Client: Which surface of the target does this nanobody cover? The target is replication protein RepA from a Candidatus Woesearchaeota archaeon.

Target sequence: MPEMQTSMEAVRLNPLIPAYKEKFIKDIKKEDIKLAVSGIIVSKDNGKIVIDDTTGNIPVEIETELEMNKFVRVFGVLIPYDDGFEVQGHIIQDLSELDIEKYMKVKALLQ

Starting nanobody: EVQLVESGGGVVQPGGSLRLSCVASRIDVSLTVMAWYRQTPGNQRDWLATILSDGGTEYADSVKGRFTVSRDNAKNTVYLQMNSLRPEDTALYYCRDYFRQYWGQGTLVTVSS

A model of the two together, with the target as the first chain:
Amino acid sequence: MPEMQTSMEAVRLNPLIPAYKEKFIKDIKKEDIKLAVSGIIVSKDNGKIVIDDTTGNIPVEIETELEMNKFVRVFGVLIPYDDGFEVQGHIIQDLSELDIEKYMKVKALLQ
Amino acid sequence: EVQLVESGGGVVQPGGSLRLSCVASRIDVSLTVMAWYRQTPGNQRDWLATILSDGGTEYADSVKGRFTVSRDNAKNTVYLQMNSLRPEDTALYYCRDYFRQYWGQGTLVTVSS
């Protein structure tokens, strides 16, 4: 039964994969490698978006069909520069159907 | 709870100018993302301009160069300066706080001779 073998291997690999850290943009530090940020897409151009979470904004390198003004969560790798940060985006989720204010309040309590 | 009150709409001739205001209560406009939209009868609301939490601005192509969004933090007010108005700009204009997902009642702009 191939499904049973796959299940066992998935369990071993999952504990070894580094988790993304959920961050407010103001709290990003250069030692943050894998992170998640949530905010409104406020700019979109040429494979790059900018998201704003009220604490700051950050450019994200990602190709997406999601339009401006959506509330999103992006998972990616931090790219530090001398004058700021950028995220190489891997996954983007449209969270626009959530109660955004409640989501942001809960995120703040968990920091 | 949160209130957004638009004002400054009216009747103006083509080529004219108008300044809209959005006065907010129970939120701080400098700590959120605020935007302007407009709506004509039977259509969806169209995004026009956004002012970011840091004060940066973004515009829809249809209004870029003609409209300017700004804010006055002391008055807790966001503005939309509209220049070179066209009949196609006739609409009900709304402001929005993206994080509270809140709309005002709108202010009507009519551009006609």

Consultant: It covers strands bearing the target's I40, V42, D52, N57, N69 and F71, neighboring loops, and a helix carrying I100, E101 and M104. Numbering is sequential along each chain, without an antibody scheme. Every structure and binding outcome here comes from computation rather than experiment. Each trial is compared with the baseline, the best design so far.

Client: The binder's Y98, in CDR3, packs against the target's I40 and N69 and hydrogen-bonds to N69. What does Y98L do?

Consultant: It is predicted to strengthen binding greatly, and joins the baseline. Leucine keeps both packing contacts, though the bond to N69 goes, as does one from the binder's Q101 to the target's I100 backbone. A compact hydrophobic side chain may simply fit better beside I40.

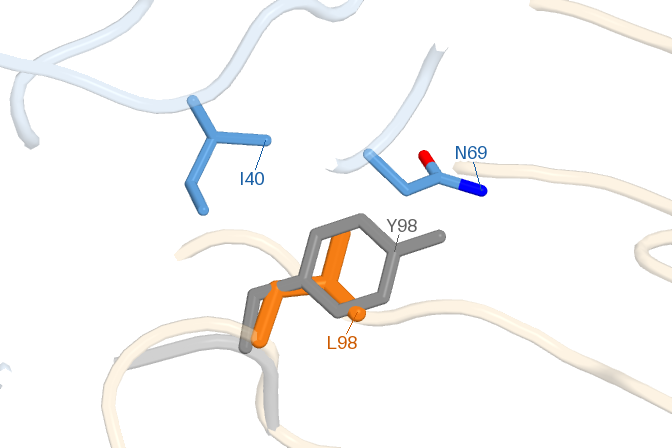
Y98L beside the target's I40 and N69, with the old side chain gray, the new one orange and target residues blue. The close-ups each come from a single predicted structure, whose polar contacts are dashed; the text follows the consensus of the predictions, so the two can differ.

Client: In CDR2, the binder's S53 hydrogen-bonds to the target's D52 through both backbone and side chain, and touches T54. How does S53L fare?

Consultant: It is computed to be strongly unfavorable. Leucine retains only the T54 contact, while the binder's D54 loses its bond to the target's N57 and the binder's F99 leaves the target's M104. A hydrophobic group probably makes a poor substitute for a hydroxyl beside a carboxylate.

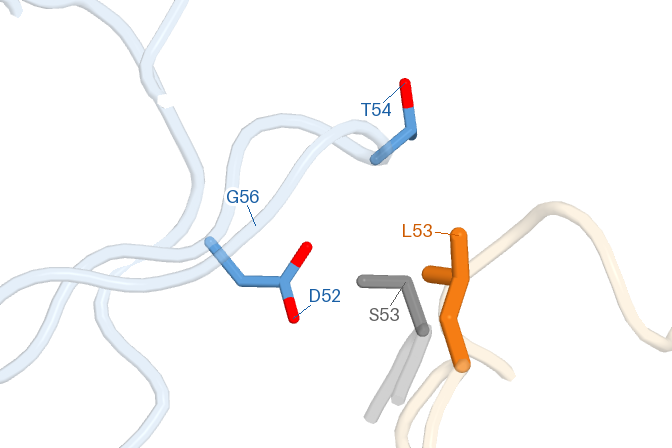
S53L with the target's D52, T54 and G56.

Client: Next door, the binder's D54 hydrogen-bonds to the target's N57. What about D54S?

Consultant: The edit is predicted to weaken binding. Serine hardly reaches N57, and the binder's S53 loses its backbone bond to the target's D52. In this setting, the shorter side chain seems to leave the loop less well anchored.

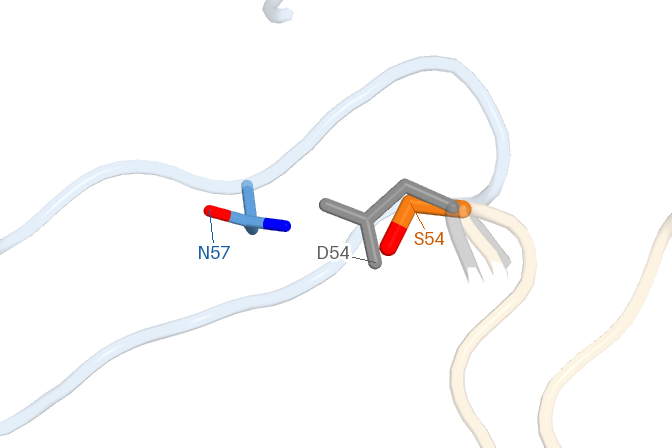
D54S with the target's N57.

Client: Suppose S53Y replaces the binder serine that bonds to the target's D52 and touches T54?

Consultant: That is predicted to weaken binding severely. No reliable placement of the nanobody emerges, so new contacts can't be described. Tyrosine has a hydroxyl, but presumably holds it too far out, on a ring too bulky for the site.

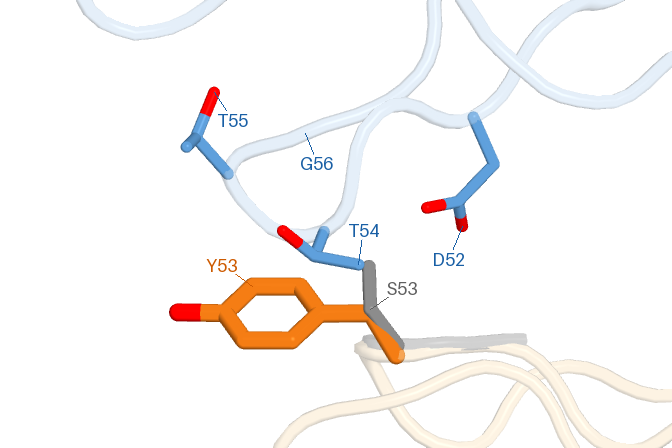
S53Y with the target's D52, T54, T55 and G56.

Client: The binder's F99, in CDR3, nestles among the target's I40, D53, T54, F71, I100 and M104. What happens with F99Y?

Consultant: Predicted binding is essentially unchanged, so phenylalanine stays. Tyrosine keeps all that packing and adds hydrogen bonds to the backbone of the target's I40 and D52. These may only repay the cost of taking its hydroxyl out of water.

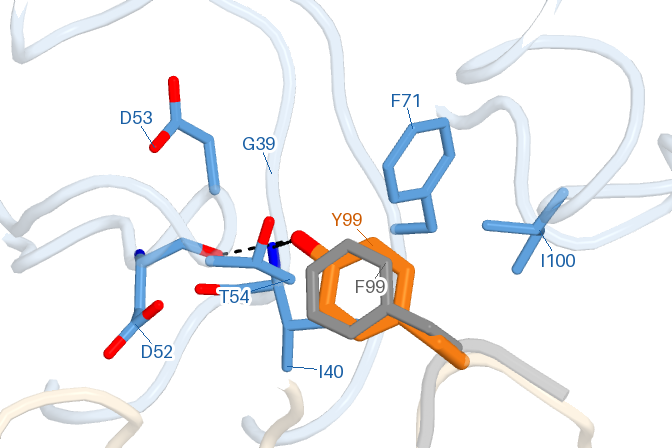
F99Y with the target's G39, I40, D52, D53, T54, F71 and I100.

Client: The binder's L52, in CDR2, rests on the target's V42. And L52S?

Consultant: This edit is computed to be favorable and is carried forward. Serine still touches V42, the binder's V33 gains packing on the target's I40 and V42, and the binder's T50 gains a hydrogen bond to the target's N69. The binder's S53 does lose contact with the target's T54. Removing bulk appears to let neighboring residues settle closer.

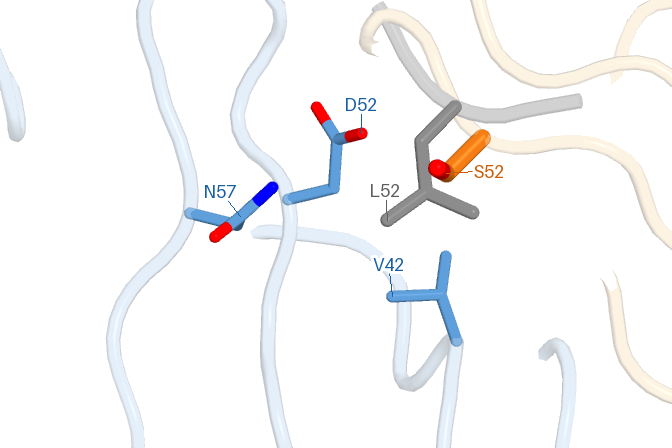
L52S with the target's V42, D52 and N57.

Client: In CDR3, the binder's R100 packs on the target's E101 and forms a salt bridge with it. How does R100K compare?

Consultant: Lysine is predicted to weaken binding. It preserves the bridge and packing, but the binder's F99 loses contact with the target's I100. Charge alone seems insufficient, and arginine's broad, flat end may position the loop better.

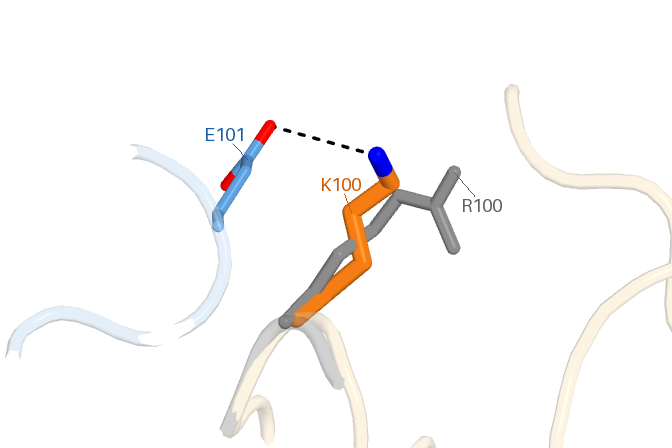
R100K with the target's E101.

Client: Besides packing among the target's I40, F71, I100 and their neighbors, the binder's F99 forms a backbone-to-backbone bond with the target's E101. What does F99Q give?

Consultant: A strongly unfavorable computed result, with no dependable model of the complex. A flexible polar amide probably cannot fill this largely hydrophobic pocket as either aromatic ring does.

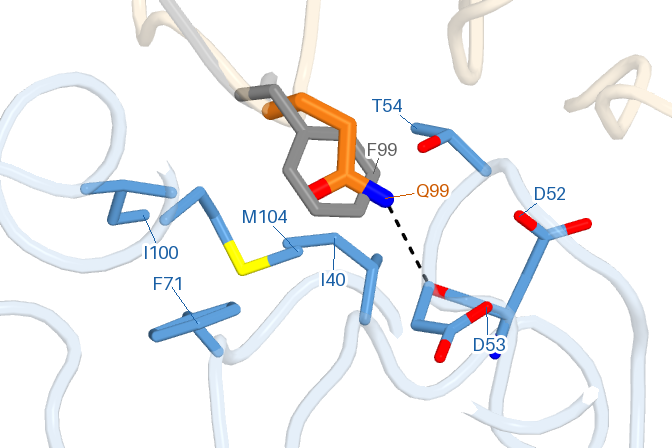
F99Q with the target's I40, D52, D53, T54, F71, I100 and M104.

Client: The baseline's S52 touches the target's V42. What about S52R?

Consultant: It is predicted to weaken binding sharply. Arginine still packs on V42 but gains no salt bridge, and the binder's V33 comes off the target's I40. The long side chain likely props the surfaces apart.

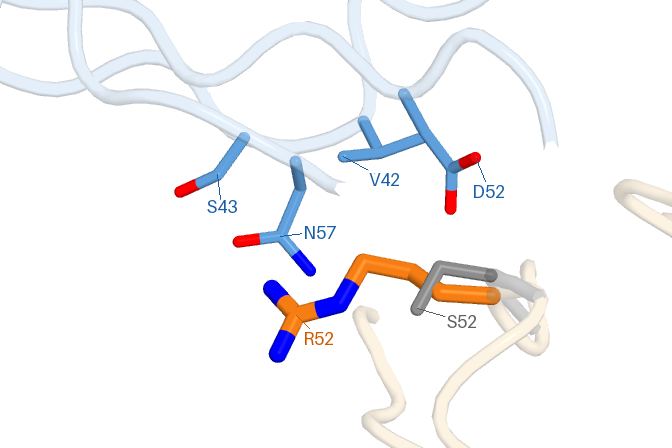
S52R with the target's V42, S43, D52 and N57.

Client: The binder's T50, in CDR2, now hydrogen-bonds to the target's N69. How does T50S turn out?

Consultant: It is computed to be unfavorable. Serine keeps a hydroxyl yet makes only glancing contact with N69. Threonine's methyl group may be what holds the hydroxyl in a bonding orientation.

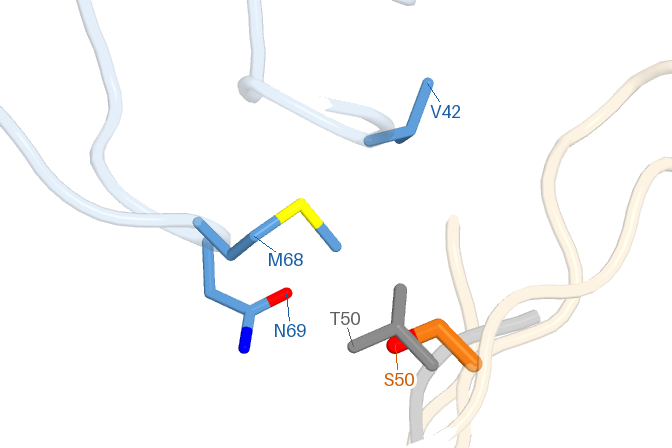
T50S with the target's V42, M68 and N69.

Client: In this baseline, the binder's Q101 in CDR3 bonds to the backbone of the target's S96, L98 and I100, and packs on I100. What follows from Q101Y?

Consultant: The swap is predicted to weaken binding greatly. Tyrosine finds no stable contact with the target. Glutamine's amide can both donate and accept hydrogen bonds, which probably suits this exposed backbone in a way a rigid ring cannot match.

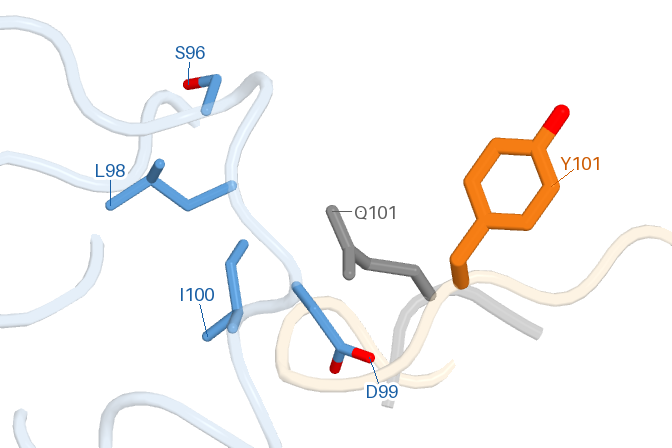
Q101Y with the target's S96, L98, D99 and I100.

Client: And T50Y, at the binder threonine that bonds to the target's N69?

Consultant: That is computed to be highly unfavorable. Tyrosine bonds to the backbone of the target's V42 and S43 and packs on V42 and M68. However, the N69 bond is gone, and the binder's F99 loses the target's I100. The ring may win its contacts by shifting the nanobody out of a better fit.

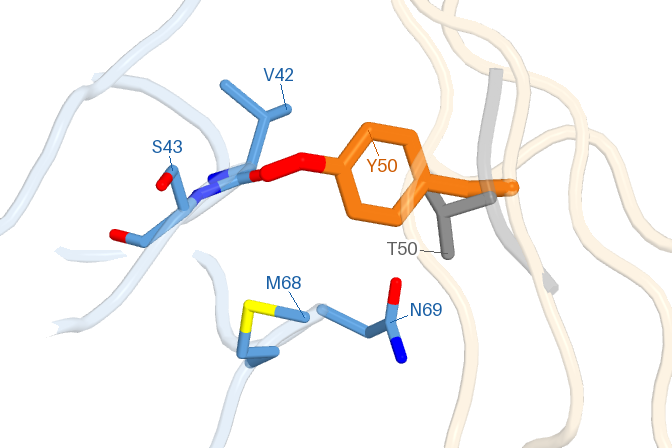
T50Y with the target's V42, S43, M68 and N69.

Client: The binder's S53 still makes its two hydrogen bonds to the target's D52. What does S53P do?

Consultant: Proline is predicted to weaken binding. It only packs against D52, and the binder's S52 loses contact with the target's V42. With neither a hydroxyl nor a backbone NH, proline cannot donate to the carboxylate, which likely explains the loss.

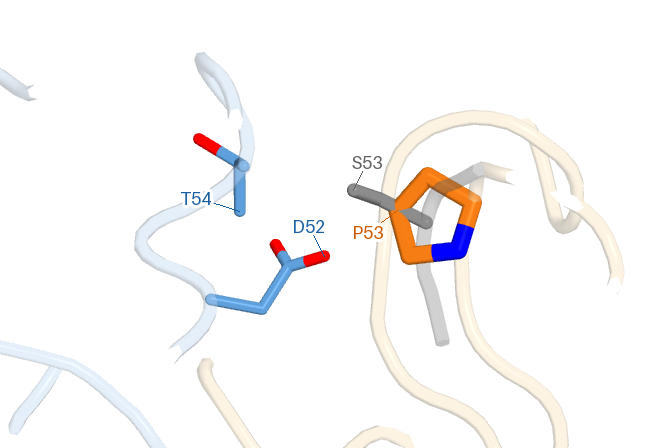
S53P with the target's D52 and T54.

Client: With L52S in place, the binder's D54 bonds to the target's N57 and lies near the like-charged target D52. How does D54S fare on this baseline?

Consultant: It is computed to be about neutral, and aspartate stays. This time serine keeps the N57 bond, while also removing the close pair of negative charges. The contrast with the earlier trial suggests that the bond matters more than which residue supplies it, and that an edit's effect depends on its neighbors.

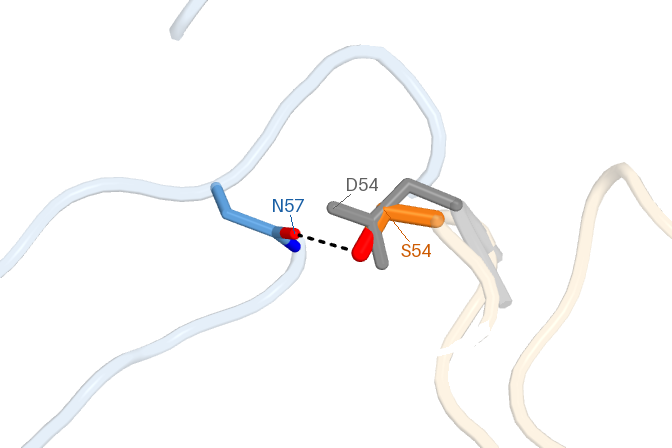
D54S with the target's N57.

Client: What if S52Y replaces the binder serine lying against the target's V42?

Consultant: Binding is predicted to weaken a great deal. Tyrosine packs on V42 and adds a bond to its backbone, but the binder's V33 again loses the target's I40. The extra bond apparently cannot make up for the bulk.

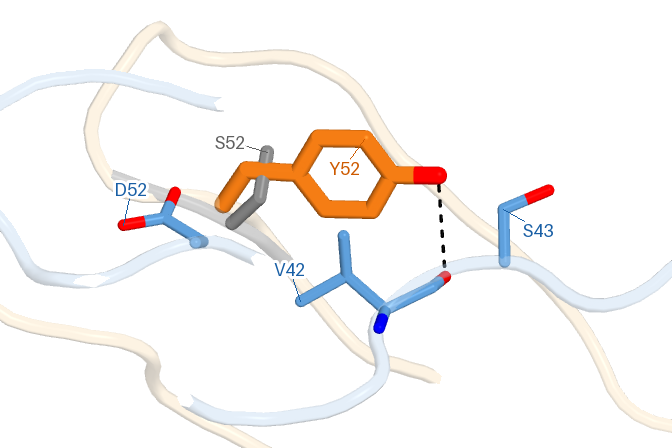
S52Y with the target's V42, S43 and D52.

Client: And S52T, at that same contact with the target's V42?

Consultant: It is computed to be unfavorable, though less so than arginine or tyrosine. Threonine touches V42, yet the binder's V33 parts from the target's I40. Only serine, of the residues tried here, allows that contact, so even one extra methyl seems to crowd the site.

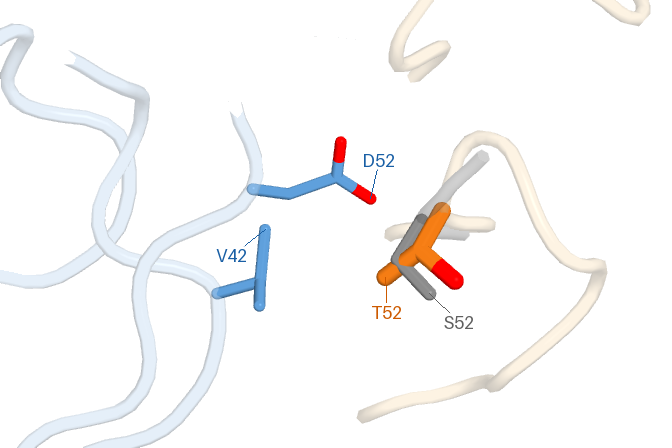
S52T with the target's V42 and D52.

Client: The binder's E58, in CDR2, now packs against the target's M68. What is the outcome of E58Y?

Consultant: The edit is predicted to weaken binding substantially. Tyrosine lies on the target's V42 and S43 instead. The binder's S53 regains the target's T54, but the binder's S52 loses V42. The ring may displace its neighbor and disturb the seating of CDR2.

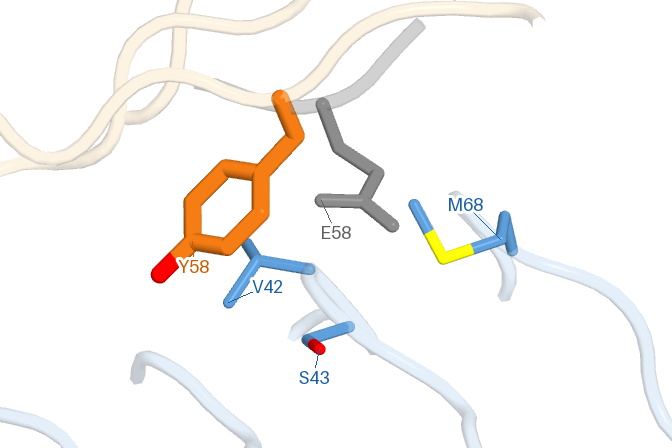
E58Y with the target's V42, S43 and M68.

Client: How about E58N, for that same binder glutamate on the target's M68?

Consultant: It leaves predicted binding about the same, so glutamate is retained. Asparagine also packs on M68, suggesting that the negative charge is dispensable and a modest polar side chain is enough.

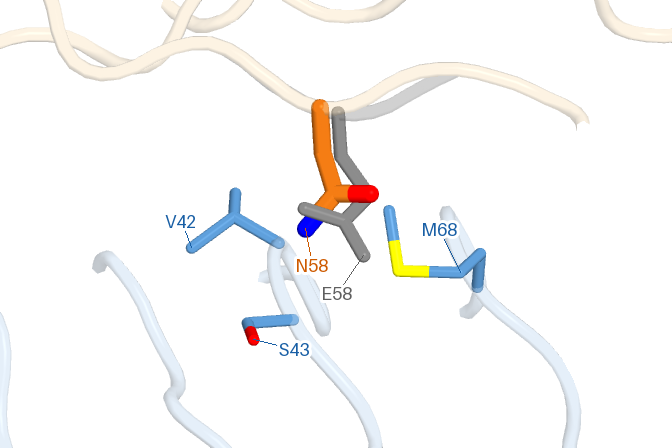
E58N with the target's V42, S43 and M68.

Client: On the current baseline, what does S53L do to the binder serine that bonds twice to the target's D52?

Consultant: It is again computed to be strongly unfavorable. Leucine now keeps the backbone bond and packs on the target's D52 and T54, but the side-chain bond is missing. Every replacement tried here lacks confirmed bonding through its side chain, pointing to serine's small hydroxyl as the likely key.

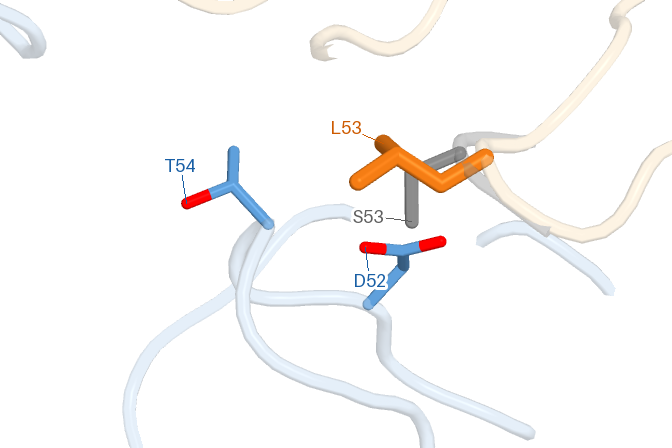
S53L with the target's D52 and T54.

Client: Which design comes out best overall?

Consultant: The one carrying Y98L and L52S. It is predicted to strengthen binding greatly over the start, and its interface is modelled with confidence.

Final nanobody: EVQLVESGGGVVQPGGSLRLSCVASRIDVSLTVMAWYRQTPGNQRDWLATISSDGGTEYADSVKGRFTVSRDNAKNTVYLQMNSLRPEDTALYYCRDLFRQYWGQGTLVTVSS

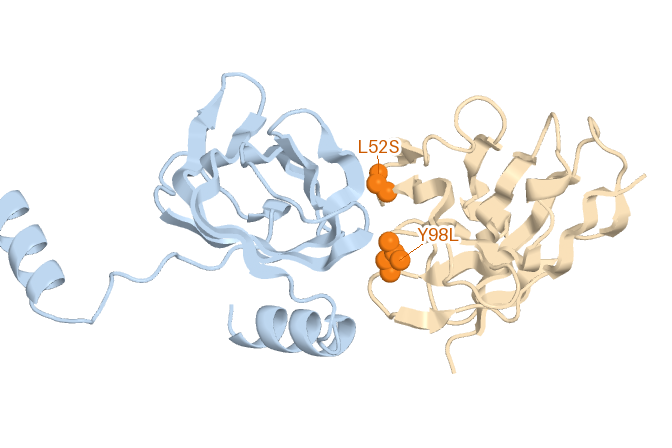
The whole final complex, with the target pale blue, the binder pale orange and the side chains that differ from the start as orange spheres.

Client: So what does this target want from a binder?

Consultant: In CDR3, the predictions favor an aromatic ring at binder position 99, phenylalanine or tyrosine, filling the pocket around the target's I40, F71, I100 and M104. Around it they favor leucine at 98 against the target's I40 and N69, arginine at 100 paired with the target's E101, and glutamine at 101 bonding to the target's backbone.

In CDR2, they favor small polar residues. Threonine at binder position 50 bonds to the target's N69, serine at 52 appears to leave room for the binder's V33 to reach the target's I40, and serine at 53 bonds twice to the target's D52. There is more latitude at binder position 54, provided the bond to the target's N57 survives, and at 58, where glutamate or asparagine can rest on the target's M68.

They disfavor anything tried that is larger than serine at binder positions 52 and 53, tyrosine at 50, 58 or 101, and glutamine at 99. Even the conservative T50S and R100K are computed to be unfavorable, and added contacts are no help to predicted binding when they appear to cost the close fit of their neighbors.